Student: A lone aromatic residue, a phenylalanine in a loop, stands out among the mostly charged and polar side chains of this site. The target is a carboxypeptidase regulatory-like domain-containing protein from Terriglobus roseus, possibly just one domain of it.

The target sequence is MAQQVGPPTGGTSWGLGRGGVSGNEKYLPPPTMRAVQGVVQNSKGEVIKGAMVYLKNERTSKLQSVSVDETGKFRFVQVPLKDDFKLWAQAADKKSPEKVISSFDTKTEVTRDLKVE

The starting minibinder, 65 residues long, is SLEAEKERKYREALEFADNNRELFDSEAVRREFERYLRMLRRARSFRELRRVVEAMRAFMKRLQA

Tutor: None of these binders has been made or tested, so the structures and binding effects are all predictions. Each round mutates the parent, meaning the best design so far. The starting design has no reliable placement on the target, so we begin without known contacts.

Student: Take Lys9Trp in the binder's first helix with Gln64Trp in its fourth. Is the predicted effect on affinity positive, negative or null?

Tutor: Negative, most likely. Even with the large aromatic side chains, the binder finds no convincing pose, so contacts can't explain the drop.

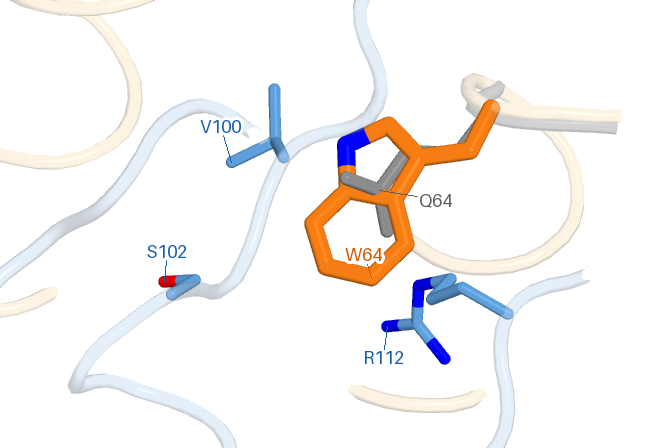
Gln64Trp near the target's Val100, Ser102 and Arg112, with the old binder laid onto the new pose; the old side chain is gray, the new one orange and target residues blue. In every panel, a dashed line is a polar contact in that particular model; the description keeps to bonds found in a majority of the models.

Student: Is Glu54Thr, in the fourth helix, worth synthesizing for tighter binding?

Tutor: Probably not, as predicted binding looks unchanged. The threonine makes no lasting contact with the target, and we keep the parent.

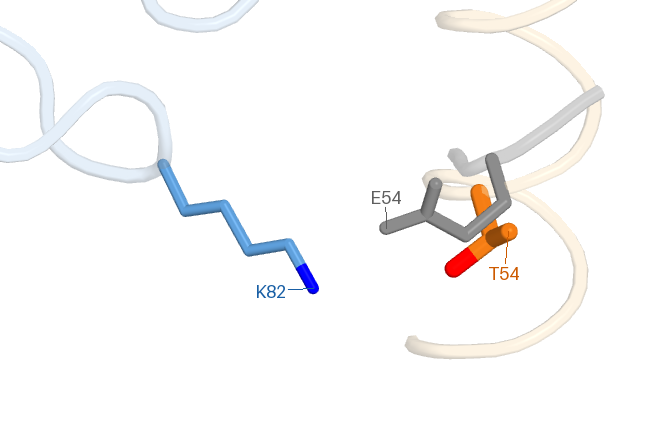
Glu54Thr and the target's Lys82.

Student: Weaker or stronger with Met56Phe and Gln64Asn, both in that helix?

Tutor: Weaker, by prediction. The binder's placement remains uncertain, and I can't separate the two mutations.

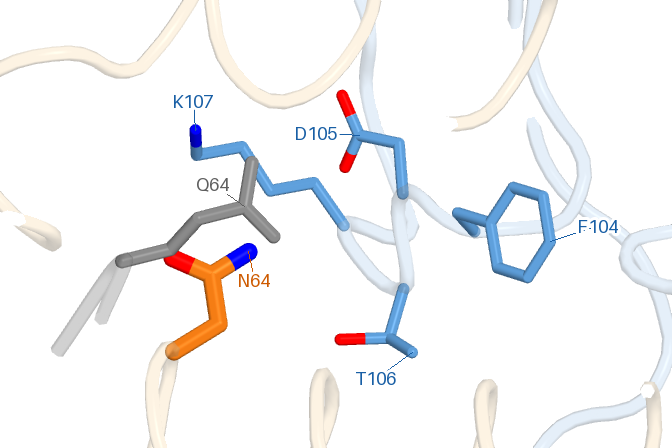
Gln64Asn with target residues Phe104 through Lys107.

Student: How would you rate Arg8Asp in the first helix together with Val53Ala in the fourth?

Tutor: Most likely negative for affinity. One reverses a charge and the other trims a hydrophobic side chain, but without a trustworthy pose the cause is unclear.

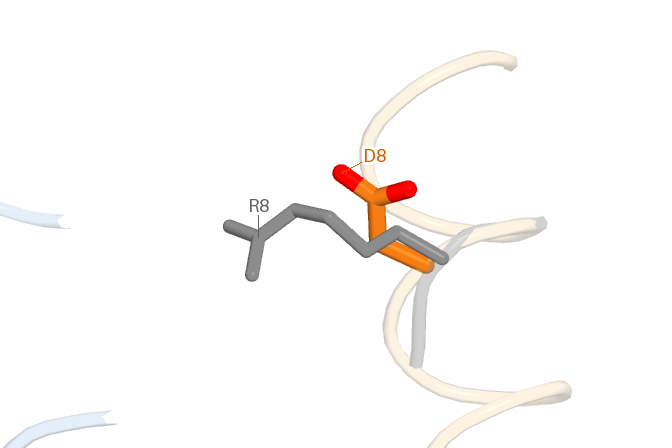
Arg8Asp, with the old binder laid onto the new pose and no target residue close enough to draw.

Student: Would Glu15Tyr with Asn19Trp, a turn apart on the first helix, be worth making?

Tutor: Likely yes. Predicted binding improves, and this becomes the parent. The binder now has a defined pose, with Tyr15 resting against the target's Val100 and Trp19 against its Arg112, both strand residues. Aromatic rings can cover a valine or lie along an arginine, which may help settle the helix, though either mutation could be responsible.

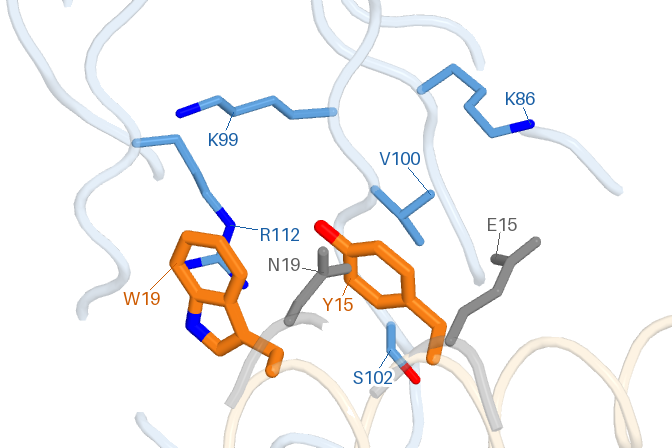
Glu15Tyr and Asn19Trp with the target's Lys86, Lys99, Val100, Ser102 and Arg112.

Student: In this parent, Arg50 has no consistent contact, while Gln64 hydrogen bonds to the target's Asp105 and Thr106 and leans on Lys107. Weaker or stronger with Arg50Ser and Gln64Val?

Tutor: Weaker in the prediction, and the pose becomes uncertain again. Valine's side chain cannot hydrogen bond, so I suspect position 64, although Arg50Ser may contribute.

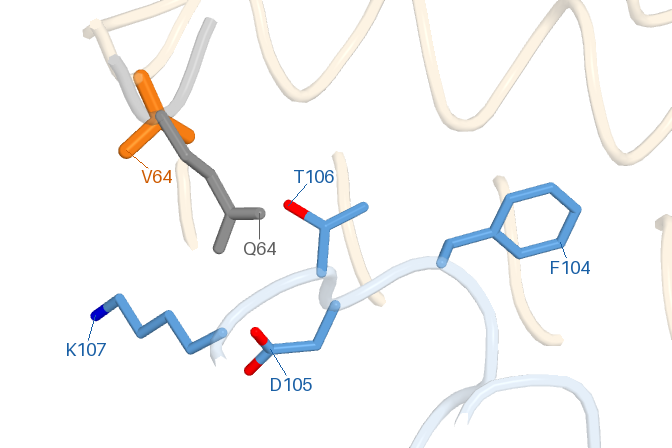
Gln64Val with target residues Phe104 through Lys107.

Student: The binder's Lys9 forms a salt bridge with the target's Asp84, hydrogen bonds to Ser103 and the Lys82 backbone, and lies against Phe104. How do you rate Lys9Glu?

Tutor: Strongly negative for predicted affinity, with no dependable pose left. Glutamate would face Asp84 with the same charge and cannot donate those hydrogen bonds, which probably explains the size of the loss.

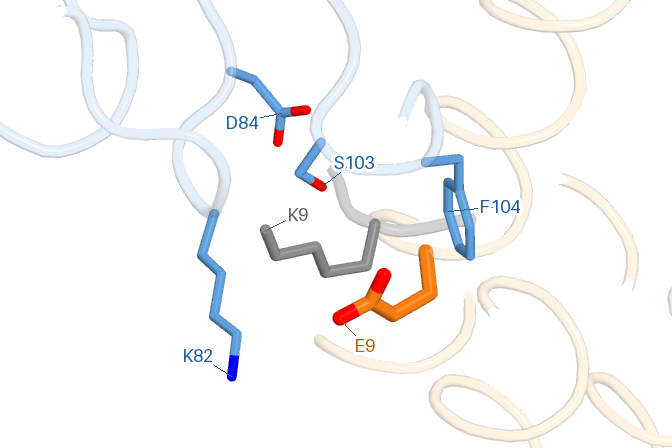
Lys9Glu with the target's Lys82, Asp84, Ser103 and Phe104.

Student: Our Glu12 touches the target's Phe104 and Asp84, close to the latter's negative charge, and has a backbone hydrogen bond with Ser102. Trp19 lies on Arg112. Are Glu12Leu and Trp19Asp worth synthesizing together?

Tutor: Yes, likely worth it. They are predicted to bind better, and both carry forward. Leu12 still packs against Asp84 and Phe104, and Asp19 forms a salt bridge with Arg112, although Lys9 loses its hydrogen bond to Ser103. Relieving a repulsion and adding a charge pair are both plausible gains, but I can't divide the credit.

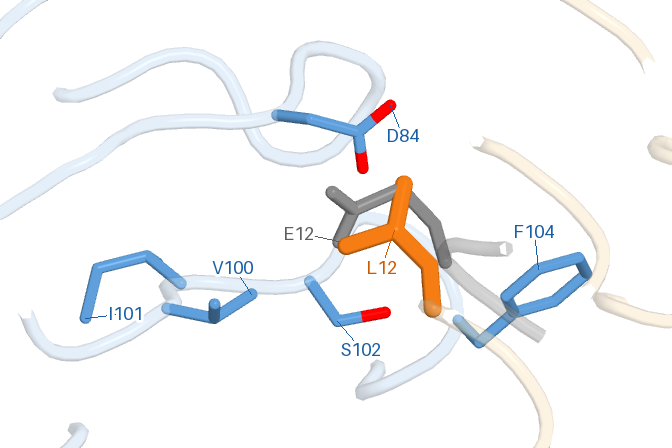
Glu12Leu with the target's Asp84, Val100, Ser102 and Phe104.

Student: Phe16, on the first helix, sits against the target's Phe104 and Asp105. Is Phe16Tyr weaker or stronger?

Tutor: Weaker, as modelled. Tyrosine touches the same residues, but the binder's Gln64 loses its hydrogen bond to the Thr106 backbone. The added hydroxyl may nudge the fit along this loop.

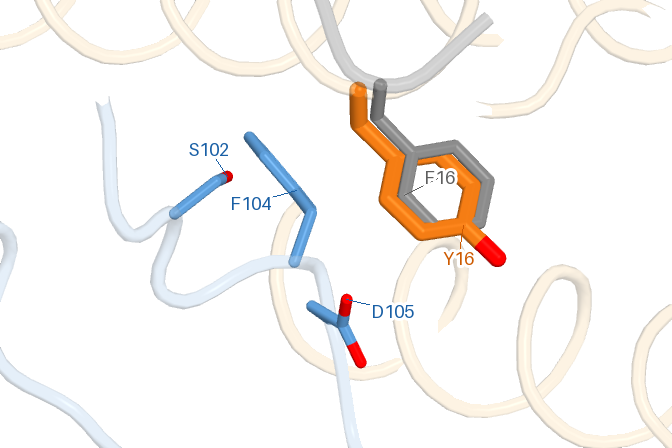
Phe16Tyr with the target's Ser102, Phe104 and Asp105.

Student: The binder's Arg8 pairs with the target's Asp84, and its Asp19 with Arg112. Positive, negative or null for Arg8Leu with Asp19Val?

Tutor: Negative for affinity, most likely. Neither hydrophobic replacement keeps hold of the target. The vanished salt bridges are the likely cost, though they need not matter equally.

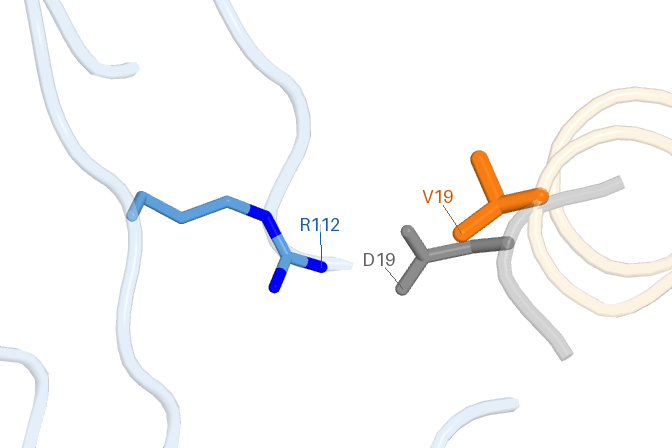
Asp19Val and the target's Arg112.

Student: Ala13 in the first helix touches the target's Phe104. Arg57 in the fourth lies along Ser103 and Phe104 and hydrogen bonds to the Ser103 backbone. Should I make Ala13Lys with Arg57Leu?

Tutor: No, it probably binds far worse, and its placement is no longer reliable. Lysine may crowd Phe104, and leucine cannot supply arginine's hydrogen bond. Either could unseat the loop.

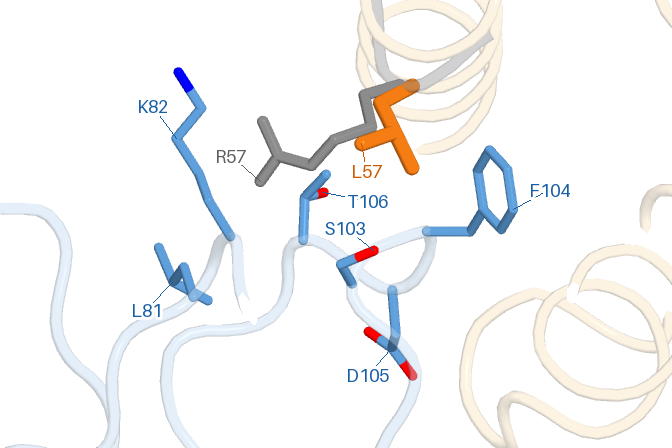
Arg57Leu laid onto the earlier design's pose, with the target's Lys82, Ser103 and Phe104 among the residues drawn.

Student: What about Phe16Tyr, at the contact with the target's Phe104 and Asp105, combined with Asp19Gln, at the salt bridge to Arg112? Weaker or stronger?

Tutor: Predicted weaker. Tyr16 keeps its neighbors, but Gln19 makes no stable contact. Lys9 regains its bond to the target's Ser103, while Gln64 loses those to Asp105 and the Thr106 backbone. Since Phe16Tyr alone is already unfavorable, I can't say what Asp19Gln adds.

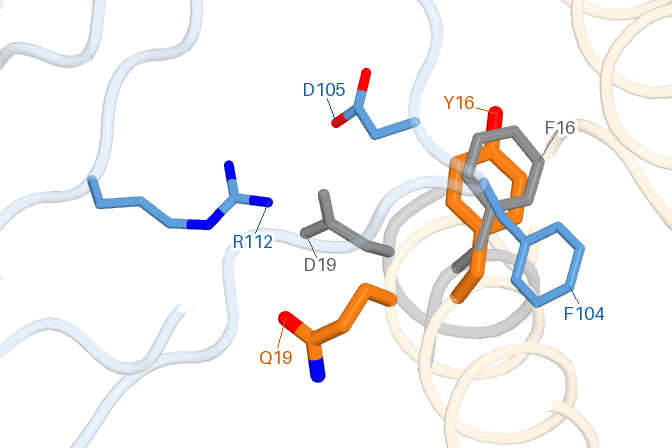
Phe16Tyr and Asp19Gln with the target's Phe104, Asp105 and Arg112.

Student: How do you rate Arg8Glu alone, which reverses the charge paired with the target's Asp84?

Tutor: Null for affinity, most likely, so the parent stays. Glu8 makes no persistent contact, and the salt bridge from the binder's Glu54 to the target's Lys82 also disappears. Both charge pairs seem dispensable here. That hints that Asp19Val is the costlier partner of Arg8Leu, although leucine at 8 is never tried alone.

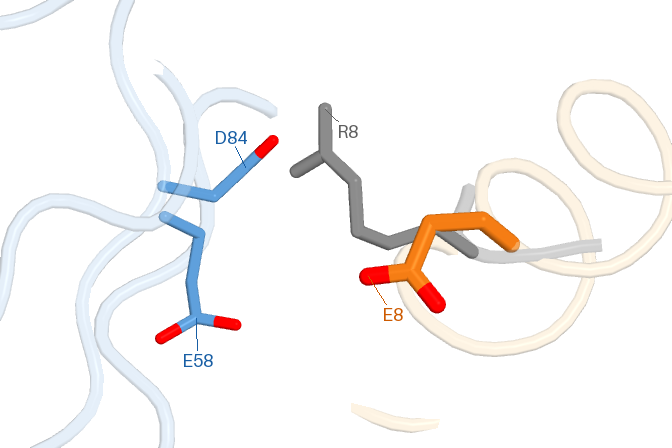
Arg8Glu with the target's Glu58 and Asp84.

Student: Back to Ala13, which touches the target's Phe104. Is Ala13Met worth synthesizing?

Tutor: No, it is expected to bind worse. Methionine still meets Phe104, and the target's Asp105 gains a hydrogen bond from Asn20 and packing from Gln64, while the Glu54 bridge to Lys82 is lost. Those shifts suggest that a long side chain alters how the loop sits. A preference for something small would also fit the variant carrying Ala13Lys.

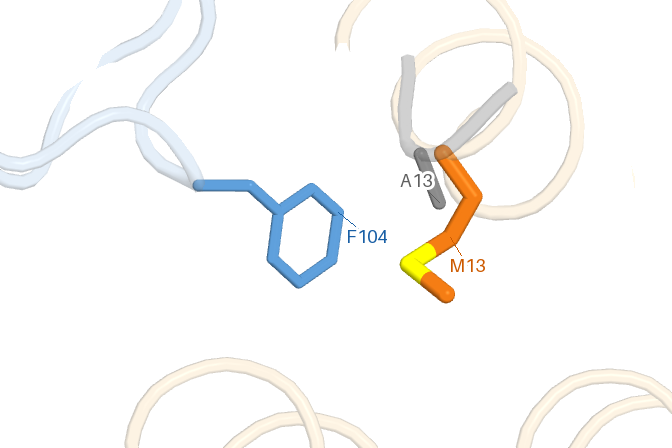
Ala13Met and the target's Phe104.

Student: Met56 also rests on the target's Phe104, and Gln64 holds the stretch from Asp105 to Lys107. Weaker or stronger with Met56Leu and Gln64Arg?

Tutor: Computed to be weaker, with no clear pose. Branched leucine may fit the ring less well than flexible methionine, or arginine may fail to reproduce glutamine's hydrogen bonds.

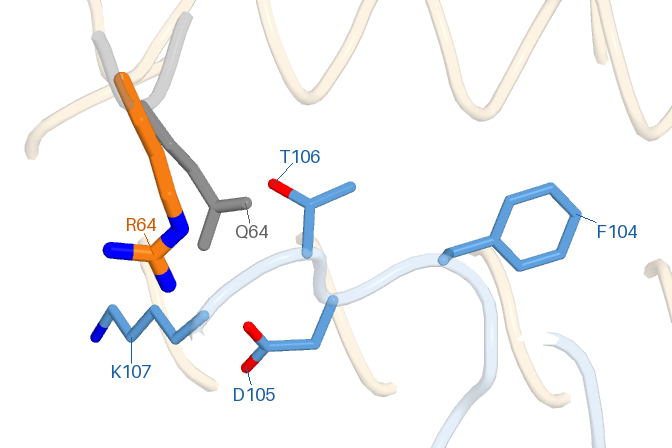
Gln64Arg laid onto the earlier design's pose, with target residues Phe104 through Lys107.

Student: Lys61, in the fourth helix, lies against the target's Thr106. What rating does Lys61Arg get?

Tutor: Null for predicted affinity, and we keep lysine. Arginine makes the same contact, so either long, positive side chain seems to serve.

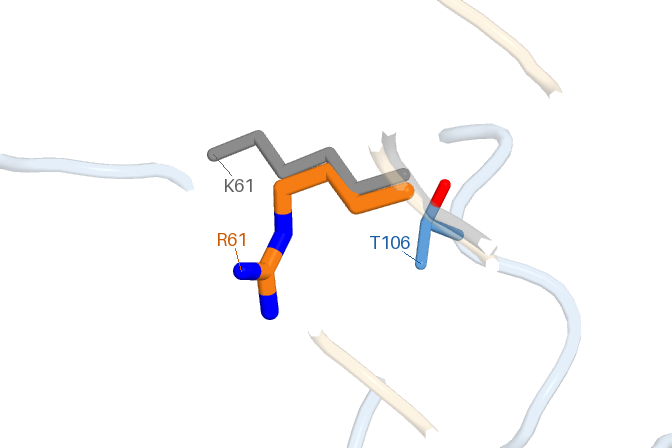
Lys61Arg and the target's Thr106.

Student: Arg42, in the third helix, has no regular contact with the target. Is Arg42Ala worth making along with Gln64Glu, at the glutamine bonded to the target's Asp105 and Thr106?

Tutor: No, binding is probably worse. Ala42 makes no contact either. Glu64 keeps a hydrogen bond to Thr106 but places a negative charge beside Asp105. Glutamine's amide both donates and accepts hydrogen bonds, while the carboxylate only accepts, so I suspect this mutation more, though it isn't isolated.

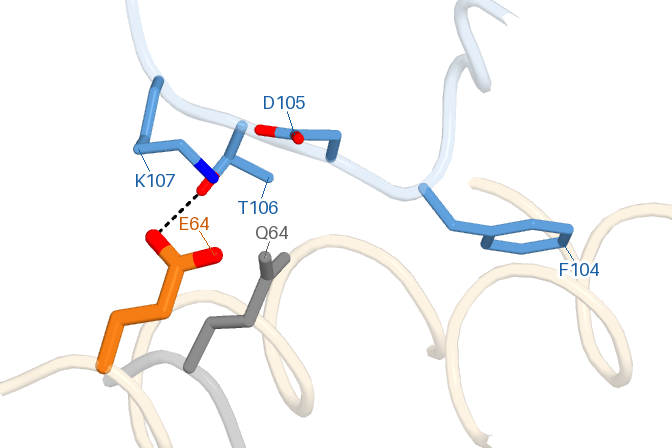
Gln64Glu with target residues Phe104 through Lys107.

Student: Our Leu12 packs against the target's Asp84 and Phe104. Weaker or stronger with Leu12Val?

Tutor: Much stronger, by prediction, and it becomes the parent. Val12 keeps both contacts, adds the target's Val100, and has the backbone hydrogen bond with Ser102 that Glu12 had. Nearby, Lys9 recovers its bond to Ser103, Arg8 packs against the target's Glu58, and Arg11 forms a salt bridge with that glutamate. The shorter side chain probably lets the first helix sit more snugly, while still avoiding a negative charge beside Asp84.

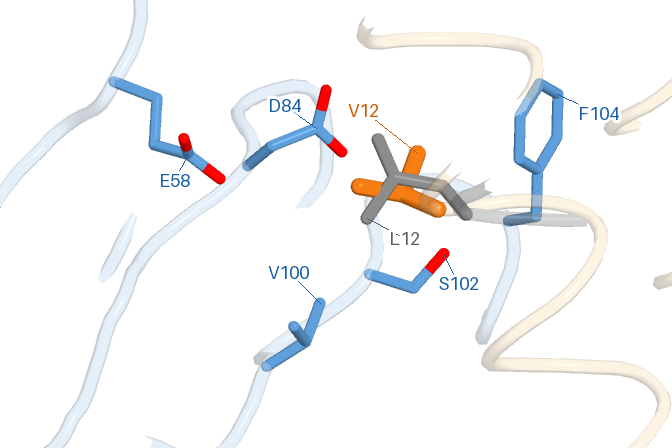
Leu12Val with the target's Glu58, Asp84, Val100, Ser102 and Phe104.

Student: Which design comes out best overall?

Tutor: That one, which differs from the start by Glu12Val, Glu15Tyr and Asn19Asp. It has a confidently modelled interface and is predicted to bind far better than the starting design.

Its sequence is SLEAEKERKYRVALYFADDNRELFDSEAVRREFERYLRMLRRARSFRELRRVVEAMRAFMKRLQA

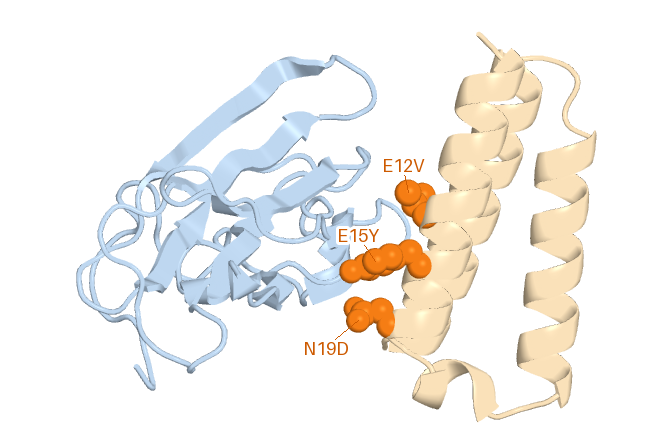
The whole final complex, with the target pale blue, the binder pale orange and the side chains that differ from the start as orange spheres.

Student: So what does this target want from a binder?

Tutor: The predictions favor enclosing its Phe104 between two helices, using Lys9, Val12, Ala13 and Phe16 from the first and Val53, Met56, Arg57 and Met60 from the fourth. Fit seems to matter more than bulk, with a compact hydrophobic residue at binder position 12, a small one at 13 and a ring without a hydroxyl at 16.

Around that core, they favor a positive side chain at 9 for the target's Asp84. With less certainty, because these positions change only alongside others, they favor tyrosine at 15 over Val100, an acid at 19 for Arg112, arginine at 57 for the Ser103 backbone and glutamine at 64 for Asp105 and Thr106. Positions 8 and 61 look more tolerant. The things to avoid are acids at 9 and 12 beside the target's Asp84, probably one at 64 beside its Asp105, and extra bulk crowding Phe104.